Student: Which surface of the target does this antibody Fv cover?

Tutor: A patch of strands and loops, mixing hydrophobic and charged side chains, on a nuclear transport factor 2 family protein from Pseudomonas. Every structure and outcome here reflects a prediction model's view, not a laboratory measurement.

Student: These are the sequences, numbered sequentially along each chain rather than by an antibody scheme.

Target: MPIPPDVLIARQIQWDVLVDAYLTQAAKVGDRDAASVFLDRAGVIADGTTIATPQVTTVDEKEGFILLRSVCGNDHYVIANWLASQEHLNACS

Starting design: VH: QVQLQQSGPRLVRPSQTLSLTCAISGDSISSSNFIWSWIRQSPSRGLEWLGRTYYQLGWKNDYAVSVKSRITVNPDTSRNQFTLQLNSVTPEDTALYYCARAELFRPPLDIWGQGTLVTVSS VL: QSALTQPASVSGSPGQSITISCTGTSSDDVNLDFASWYQQHPDKAPKVLLYEVNKLSSGVSSRFSGSKSGNTASLTISGLQAEDQADYHCSSVKKDGITVFGGGTKLTVL

Predicted starting complex, target first:
């Protein structure tokens, strides 16, 4: 699965924490995000796999990318881009 | 409190299928937060990870190369349990078998079943 | 051969510190940034002590600590106590996320 350009860009940002995974085509589902995962630091989840994160909170934003932290696990994820329908919806509001 | 309770036969003859069950209490097997694994332990090989099952918008499985041709790990959501099937066993499959849980994205196995000693012998 | 090499046994006296090593073999590409340590008493399941080299699992004494240098992870037990007598297993992941274990180390408290 090729790594999306937005993930490559987001990866170069200094987040001040170890990023556990990058999320693409993300959509909020309550206090979780559904997304395609890239660059899982432990390698457990293959690139391009669609997952639902644990419960998360937003803890930072840099250059249009969002840093999340899991409530229970102290994991960090970066939203590299949103699902297109999510972007369209946000643009219209 | 999350607990894993194992069951299954302790004696299996060569060439038969080893089948073990791990019942989960305190968590749902279909929770997208967790990964459910089987591990075995023998004096000659120590601890050996065998495979896992987990739910992420559908059921997924990964298996160790050494057993991939013979192993199946199946979830059973109605009973909140998962099973290990290992086909065509030999005496080298004699081991203490464990089920265990890990959190998504975190490799450590944080909760273990009590273990089931399985002997493969004629 | 195990992808992770541990000494077969170590020993120490009460109150002292001991260190157990866990070395990855070059042929297996083990990522020791995810080194974990398990304690196993006789007839009991393993219990995770440390993960990601040096992070304590919930409820684990701070007498247990971890480090990594090069391709070797280390578990240090300070203030050694009789109940620390057990088998200790290191674990990590290969680059494909598959879990591997070391051969285990028997700790004897003299």
């Amino acid at each position: 699965m090729p790594i999306p350009p937005d993930v490559l860009i987001a990866r170069q940002i200094q987040w001040d924490v170890l990023v556990d995974a990058y999320l693409t085509q993300a959509a909020k589902v309550g206090d979780r995000d559904a997304a395609s995962v890239f660059l899982d630091r432990a390698g457990v989840i293959a690139d391009g796999t669609t997952i639902a994160t644990p419960q998360v909170t937003t803890v930072d934003e840099k250059e249009g990318f969002i840093l999340l932290r899991s409530v229970c696990g102290n994991d960090h994820y970066v939203i590299a881009n949103w699902l297109a329908s999510q972007e369209h919806l946000n643009a219209c509001s | 409190q999350v607990q894993l309770q194992q069951s299954g036969p302790r004696l299996v003859r060569p060439s038969q299928t080893l089948s073990l069950t791990c019942a989960i209490s305190g968590d749902s097997i279909s929770s997208s937060n967790f990964i459910w694994s089987w591990i075995r332990q023998s004096p000659s090989r120590g601890l050996e990870w065998l495979g896992r099952t987990y739910y992420q918008l559908g059921w997924k499985n990964d298996y160790a190369v050494s057993v991939k041709s013979r192993i199946t790990v199946n979830p059973d959501t109605s009973r909140n349990q998962f099973t290990l099937q290992l086909n065509s066993v030999t005496p080298e499959d004699t081991a203490l078998y464990y089920c265990a849980r890990a959190e998504l994205f975190r490799p450590p196995l944080d909760i273990w079943g009590q273990g089931t000693l399985v002997t493969v012998s004629s | 051969q195990s992808a992770l090499t541990q000494p077969a046994s170590v020993s120490g006296s009460p109150g002292q510190s001991i260190t157990i090593s866990c070395t990855g073999t070059s042929s297996d590409d083990v990522n020791l940034d995810f080194a974990s340590w398990y304690q196993q008493h006789p007839d009991k399941a393993p219990k995770v002590l440390l993960y990601e080299v040096n992070k304590l699992s919930s409820g684990v004494s701070s007498r247990f600590s971890g480090s990594k240098s090069g391709n070797t992870a280390s578990l240090t037990i300070s203030g050694l106590q009789a109940e620390d007598q057990a088998d200790y297993h290191c674990s990590s992941v290969k680059k494909d996320g598959i879990t591997v274990f070391g051969g285990g180390t028997k700790l004897t408290v003299l």

What does VH N33D do?

Tutor: VH N33, in CDR-H1, hydrogen-bonds to target R32. With the edit, the modelled interface improves, and this mutant becomes the current lead. Aspartate forms a salt bridge with R32, probably adding charge attraction at almost the same size.

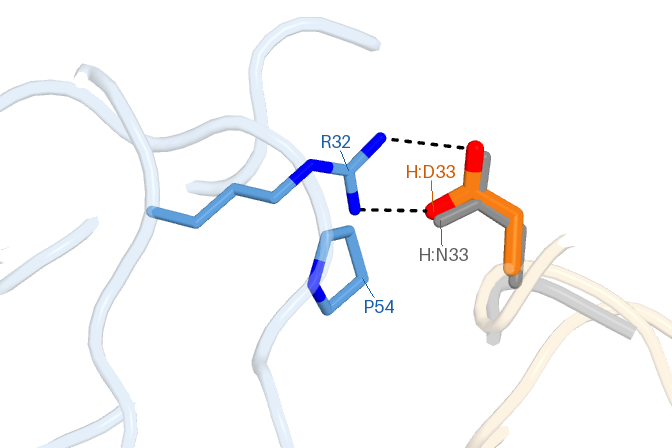
VH N33D near target R32 and P54, with the old side chain gray, the new one orange and target residues blue. Dashes in these pictures mark polar contacts in a single prediction; only those that persist from model to model count as bonds in the text.

Student: What about VH K60L/R106K?

Tutor: VH K60, in CDR-H2, grazes target T49, while VH R106, in CDR-H3, lies against target N74 and D75. The modelled interface improves, so both edits are kept. Leucine still only brushes T49, and lysine makes a salt bridge with D75, as the starting arginine also can. Elsewhere, VH P107, VL N31 and VL D96 gain contacts with target V44, R41 and A46 respectively, while VH F105 loses target A21. Neither edit can take the credit alone.

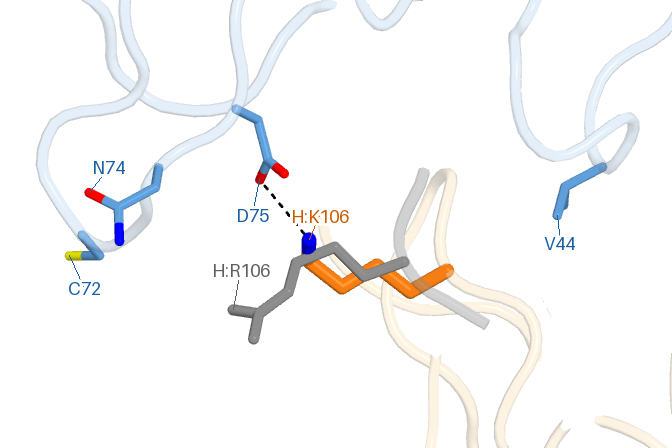
VH R106K with target V44, C72, N74 and D75.

Student: And VH Y54R/L60D?

Tutor: VH Y54 rests on target I45, and VH L60 brushes target T49. Here the modelled interface deteriorates, and the current lead stays. Arginine still meets I45, but aspartate has no stable contact, and the three contacts just gained elsewhere give way to others. A charged side chain may suit hydrophobic I45 less than a ring does, though either edit could be responsible.

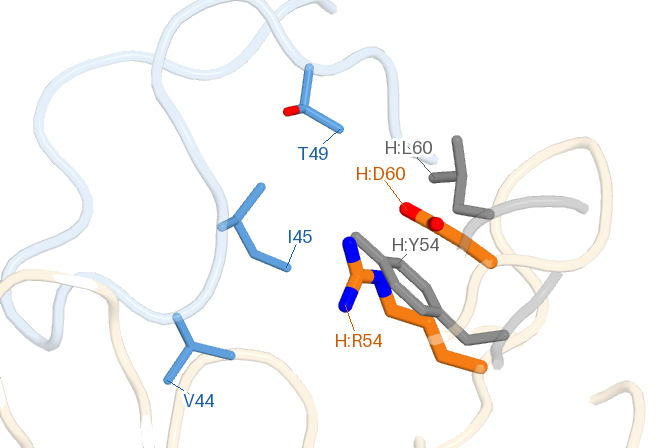
VH Y54R/L60D with target V44, I45 and T49.

Student: How does VH L104F/F105Y fare?

Tutor: VH L104 touches target I45, and VH F105 nestles among target V37, D40, I45, I51, P54 and Y77. The modelled interface deteriorates sharply. The mutant cannot be placed reliably, so its contacts are unknown. Perhaps this largely hydrophobic site cannot accommodate the extra bulk or the hydroxyl.

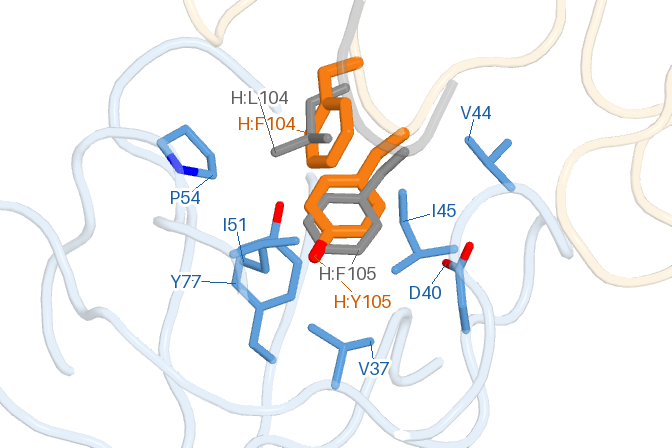
VH L104F/F105Y with target residues including V37, I45, I51 and Y77.

Student: What happens with VH D33Q?

Tutor: VH D33 holds the salt bridge to target R32, and on replacing it the modelled interface deteriorates. Glutamine scarcely reaches R32, and VL D96 loses target A46. Both neutral amides now trail aspartate, which suggests that the charge matters.

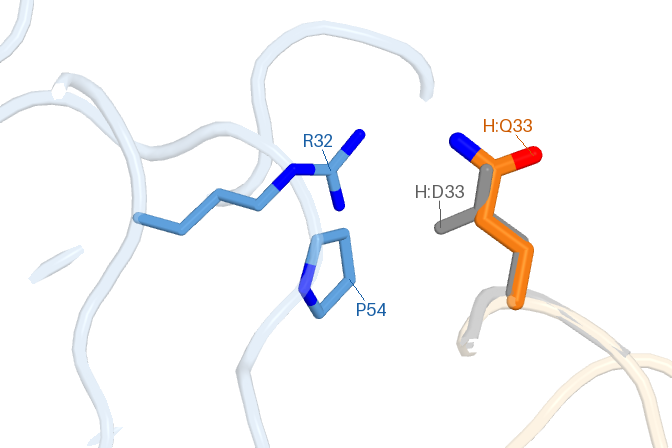
VH D33Q with target R32 and P54.

Student: And VH L57F?

Tutor: VH L57, in CDR-H2, sits against target T50. The modelled interface improves, making this the current lead. Phenylalanine spreads over target A34, T50, I51 and A52, so its broad ring probably covers these strands better than leucine can.

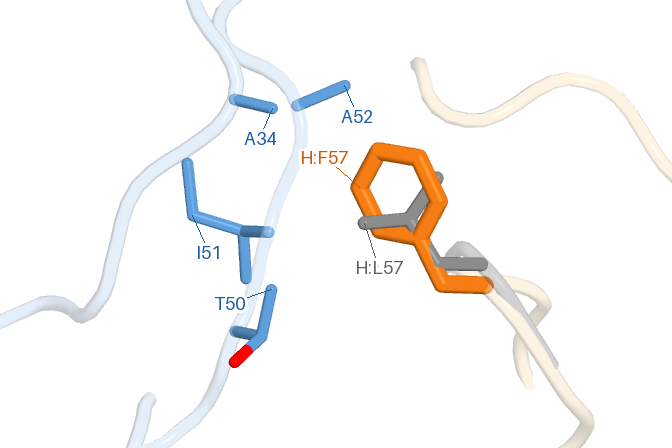
VH L57F with target A34, T50, I51 and A52.

Student: What comes of VH R52N/F57M?

Tutor: VH R52 hydrogen-bonds to the backbone of target V44, and VH F57 covers that strand patch. The modelled interface deteriorates greatly. Asparagine makes no lasting contact, methionine retains only target T50, and VH P107 loses target V44. Shorter reach at one site and lost coverage at the other may both contribute.

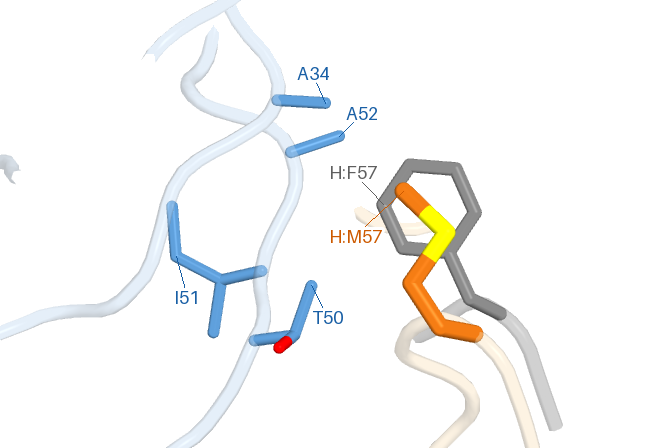
VH F57M with target A34, T50, I51 and A52.

Student: How about VH D33N/F57L?

Tutor: VH D33 pairs with target R32, and VH F57 lies across target A34, T50, I51 and A52. With both starting residues restored, the modelled interface deteriorates severely. The salt bridge becomes a hydrogen bond, and leucine merely skims A34, T50 and I51, consistent with undoing two separate gains.

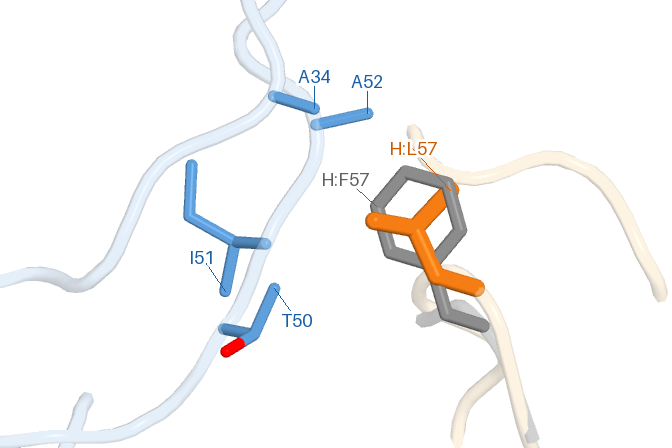
VH F57L with target A34, T50, I51 and A52.

Student: What about VH F57P/VL D96L?

Tutor: VH F57 covers the same patch, while VL D96, in CDR-L3, grazes target G43. The modelled interface deteriorates by a wide margin. Proline only brushes target A52, and leucine lightly touches target G43 and A46. Losing the ring probably hurts, and proline may distort the loop, but the VL edit's share is unknown.

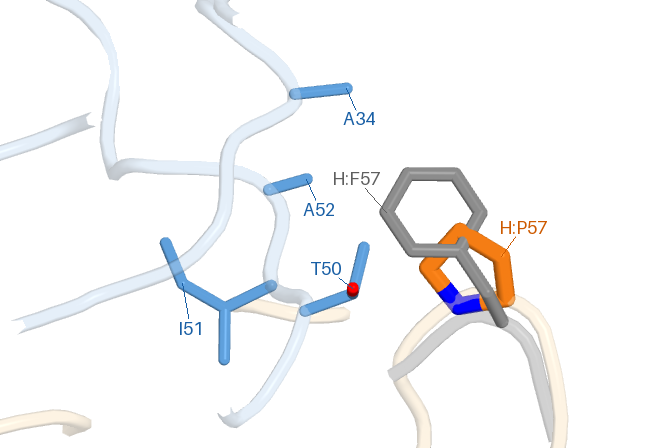
VH F57P with target A34, T50, I51 and A52.

Student: And VH S32T/G58V?

Tutor: VH S32 lightly touches target R32 and A52, and VH G58 has no consistent target contact. The modelled interface improves, and both edits join the current lead. Threonine settles against A52, plausibly through its extra methyl group. Valine gains no partner, though it could affect the loop's shape. Their effects aren't separated here.

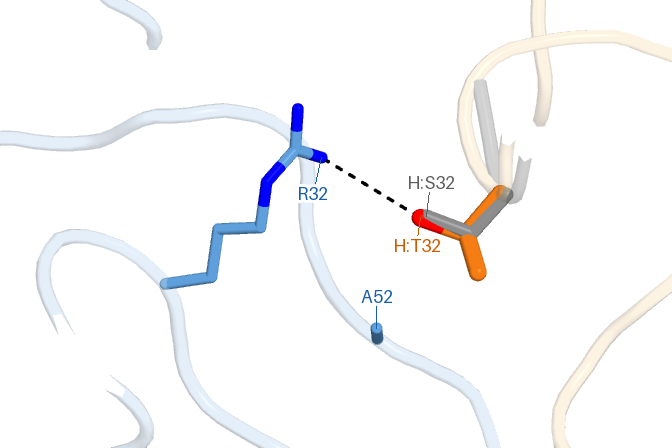
VH S32T with target R32 and A52.

Student: What does VH R52T/F105G do?

Tutor: VH R52 bonds to the target V44 backbone, and VH F105 contacts target A21, V37, D40, I45, I51 and Y77. The modelled interface deteriorates drastically, leaving no trustworthy placement. Glycine would vacate the ring's site, and threonine is probably too short to replace arginine's bond. Either loss could matter.

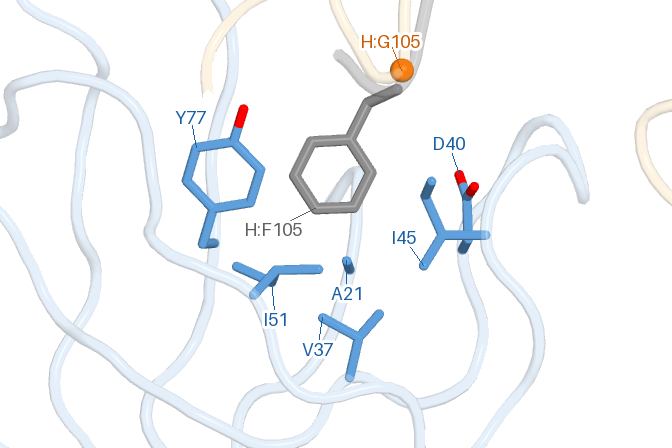
VH F105G laid onto the earlier design's pose, with target A21, V37, D40, I45, I51 and Y77.

Student: And VL L56R?

Tutor: VL L56, in CDR-L2, has no regular partner on the target. The modelled interface is essentially unchanged, so the edit isn't kept. Arginine finds no partner either, which probably explains the indifference.

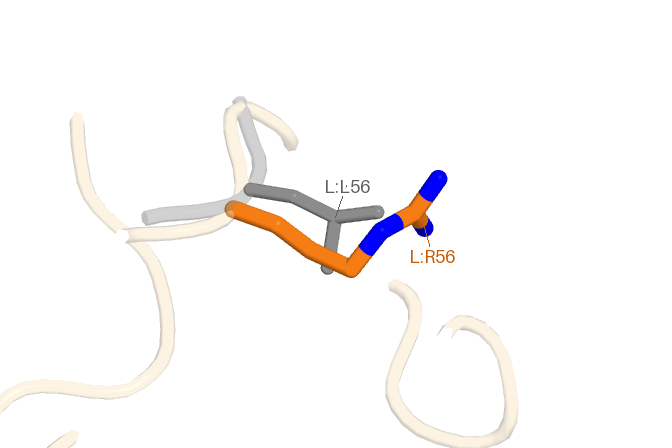
VL L56R, with no target residue close enough to draw.

Student: What does VH D33N/F57L do now that the current lead has changed?

Tutor: VH D33 still pairs with target R32, and VH F57 still spans the strands. Again the modelled interface deteriorates steeply. Asparagine offers a hydrogen bond to R32, and leucine just grazes target T50. Apparently VH S32T/G58V cannot compensate.

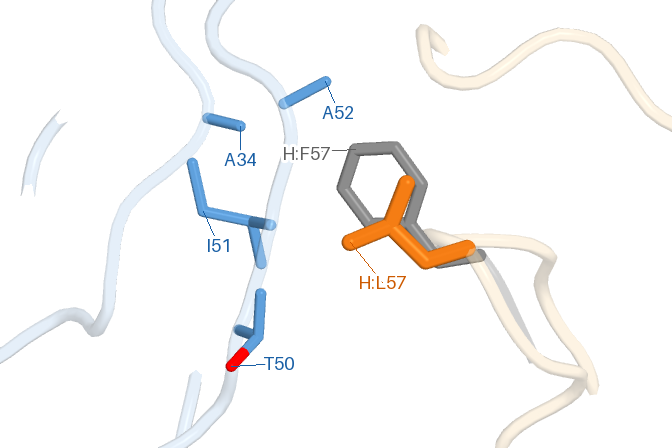
VH F57L with target A34, T50, I51 and A52.

Student: How does VH T32S/VL T99I fare?

Tutor: VH T32 rests on target A52, while VL T99, in CDR-L3, has no stable target contact. The modelled interface holds about level, and the current lead stays. Serine skims target R32 and A52, isoleucine finds no partner, and VL E52 comes near the like-charged target D75. Unless the edits offset each other, threonine's packing seems to matter little.

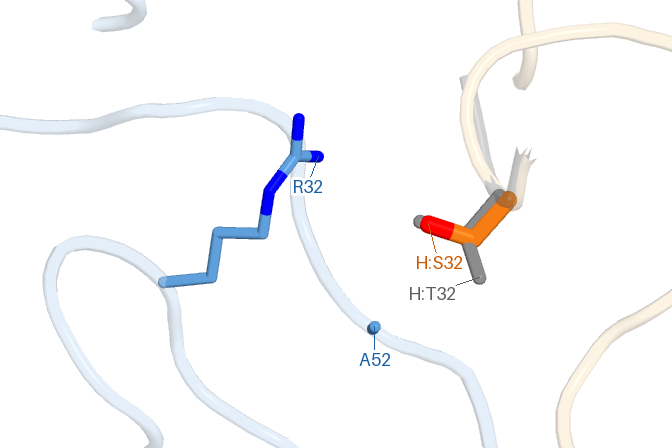
VH T32S with target R32 and A52.

Student: What about VH D33T/VL G97S?

Tutor: VH D33 bridges to target R32, and VL G97 brushes target A42, G43 and V44. The modelled interface deteriorates heavily. Serine hydrogen-bonds to the backbone of G43 and V44, but threonine loses touch with the target. The missing salt bridge is a likely cause, although replacing a flexible glycine may carry its own cost.

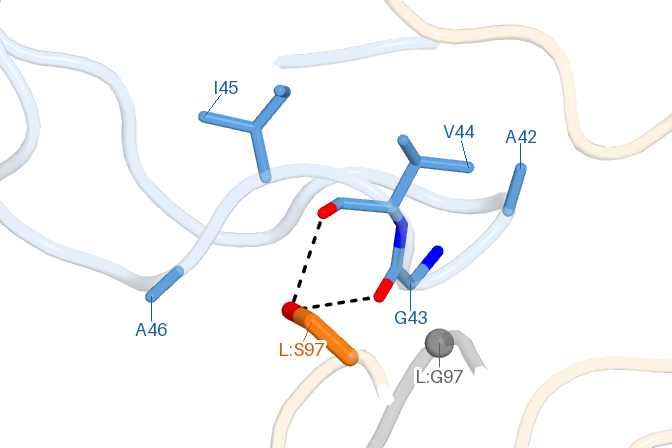
VL G97S with target A42, G43, V44, I45 and A46.

Student: And VH F57L/L60I?

Tutor: VH F57 covers target A34, T50, I51 and A52, and VH L60 grazes target T49. In this mutant the modelled interface deteriorates. Leucine keeps only a faint touch on T50, while isoleucine brushes T49 as before, so the lost ring is the likelier explanation.

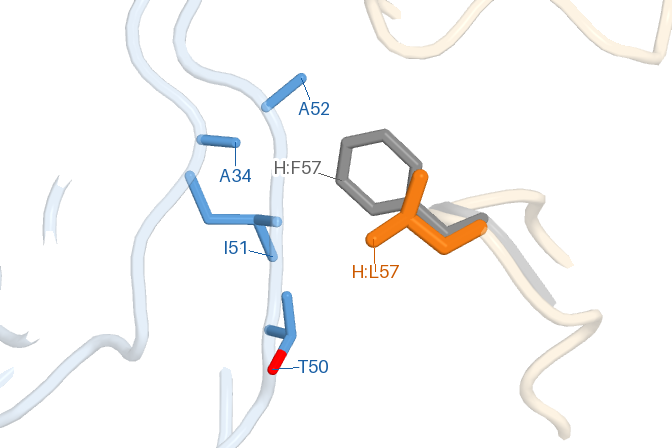
VH F57L with target A34, T50, I51 and A52.

Student: What happens with VH P108E/VL T99I?

Tutor: Neither VH P108, in CDR-H3, nor VL T99 contacts the target consistently. The modelled interface improves, and the mutant becomes the current lead. Neither new residue gains a target partner, VH P107 loses target A42, and VL E52 approaches the like-charged target D75. These contacts don't explain the gain.

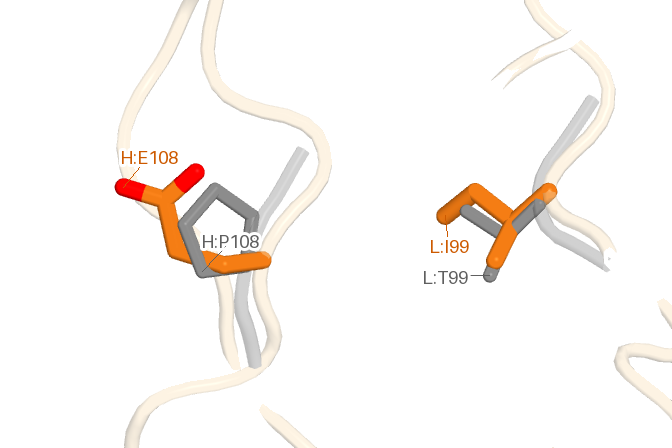
VH P108E/VL T99I, with no target residue close enough to draw.

Student: Which design is best overall?

Tutor: That one, carrying VH S32T/N33D/L57F/G58V/K60L/R106K/P108E and VL T99I. Its interface is confidently predicted and greatly improved over the start.

Final design: VH: QVQLQQSGPRLVRPSQTLSLTCAISGDSISSTDFIWSWIRQSPSRGLEWLGRTYYQFVWLNDYAVSVKSRITVNPDTSRNQFTLQLNSVTPEDTALYYCARAELFKPELDIWGQGTLVTVSS VL: QSALTQPASVSGSPGQSITISCTGTSSDDVNLDFASWYQQHPDKAPKVLLYEVNKLSSGVSSRFSGSKSGNTASLTISGLQAEDQADYHCSSVKKDGIIVFGGGTKLTVL

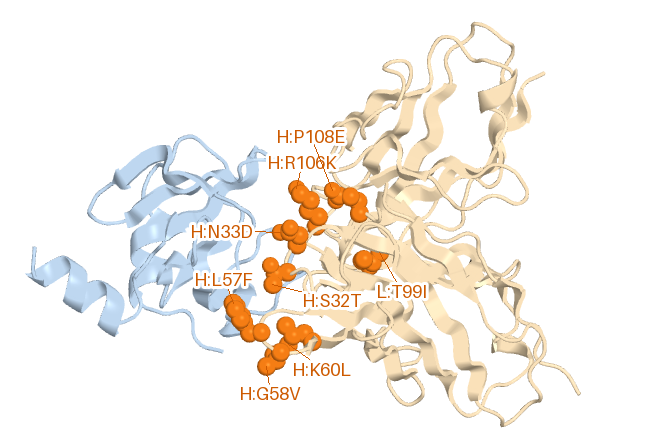
The final complex, with the target pale blue, the binder pale orange and side chains that differ from the start as orange spheres.

Student: So what does this target want from a binder?

Tutor: The predictions favor aspartate at VH 33, opposite target R32, and phenylalanine at VH 57, across target A34, T50, I51 and A52. Single edits support both. On evidence from paired edits, they also favor keeping VH F105 in its largely hydrophobic site, VH Y54 and L104 against target I45, and the long VH R52 reaching the target V44 backbone.

In the best model, VH K106 pairs with target D75 and VL E52 with target R41, while VL F34 and G97 meet the target loop from R41 to G43 and VH Q56 bonds to the target A52 backbone. None of these is tested alone.

The predictions argue against neutralizing VH 33, removing the ring at VH 57, or enlarging VH 104 and 105 together, and new hydrogen bonds elsewhere shouldn't be expected to make up for a lost charge pair.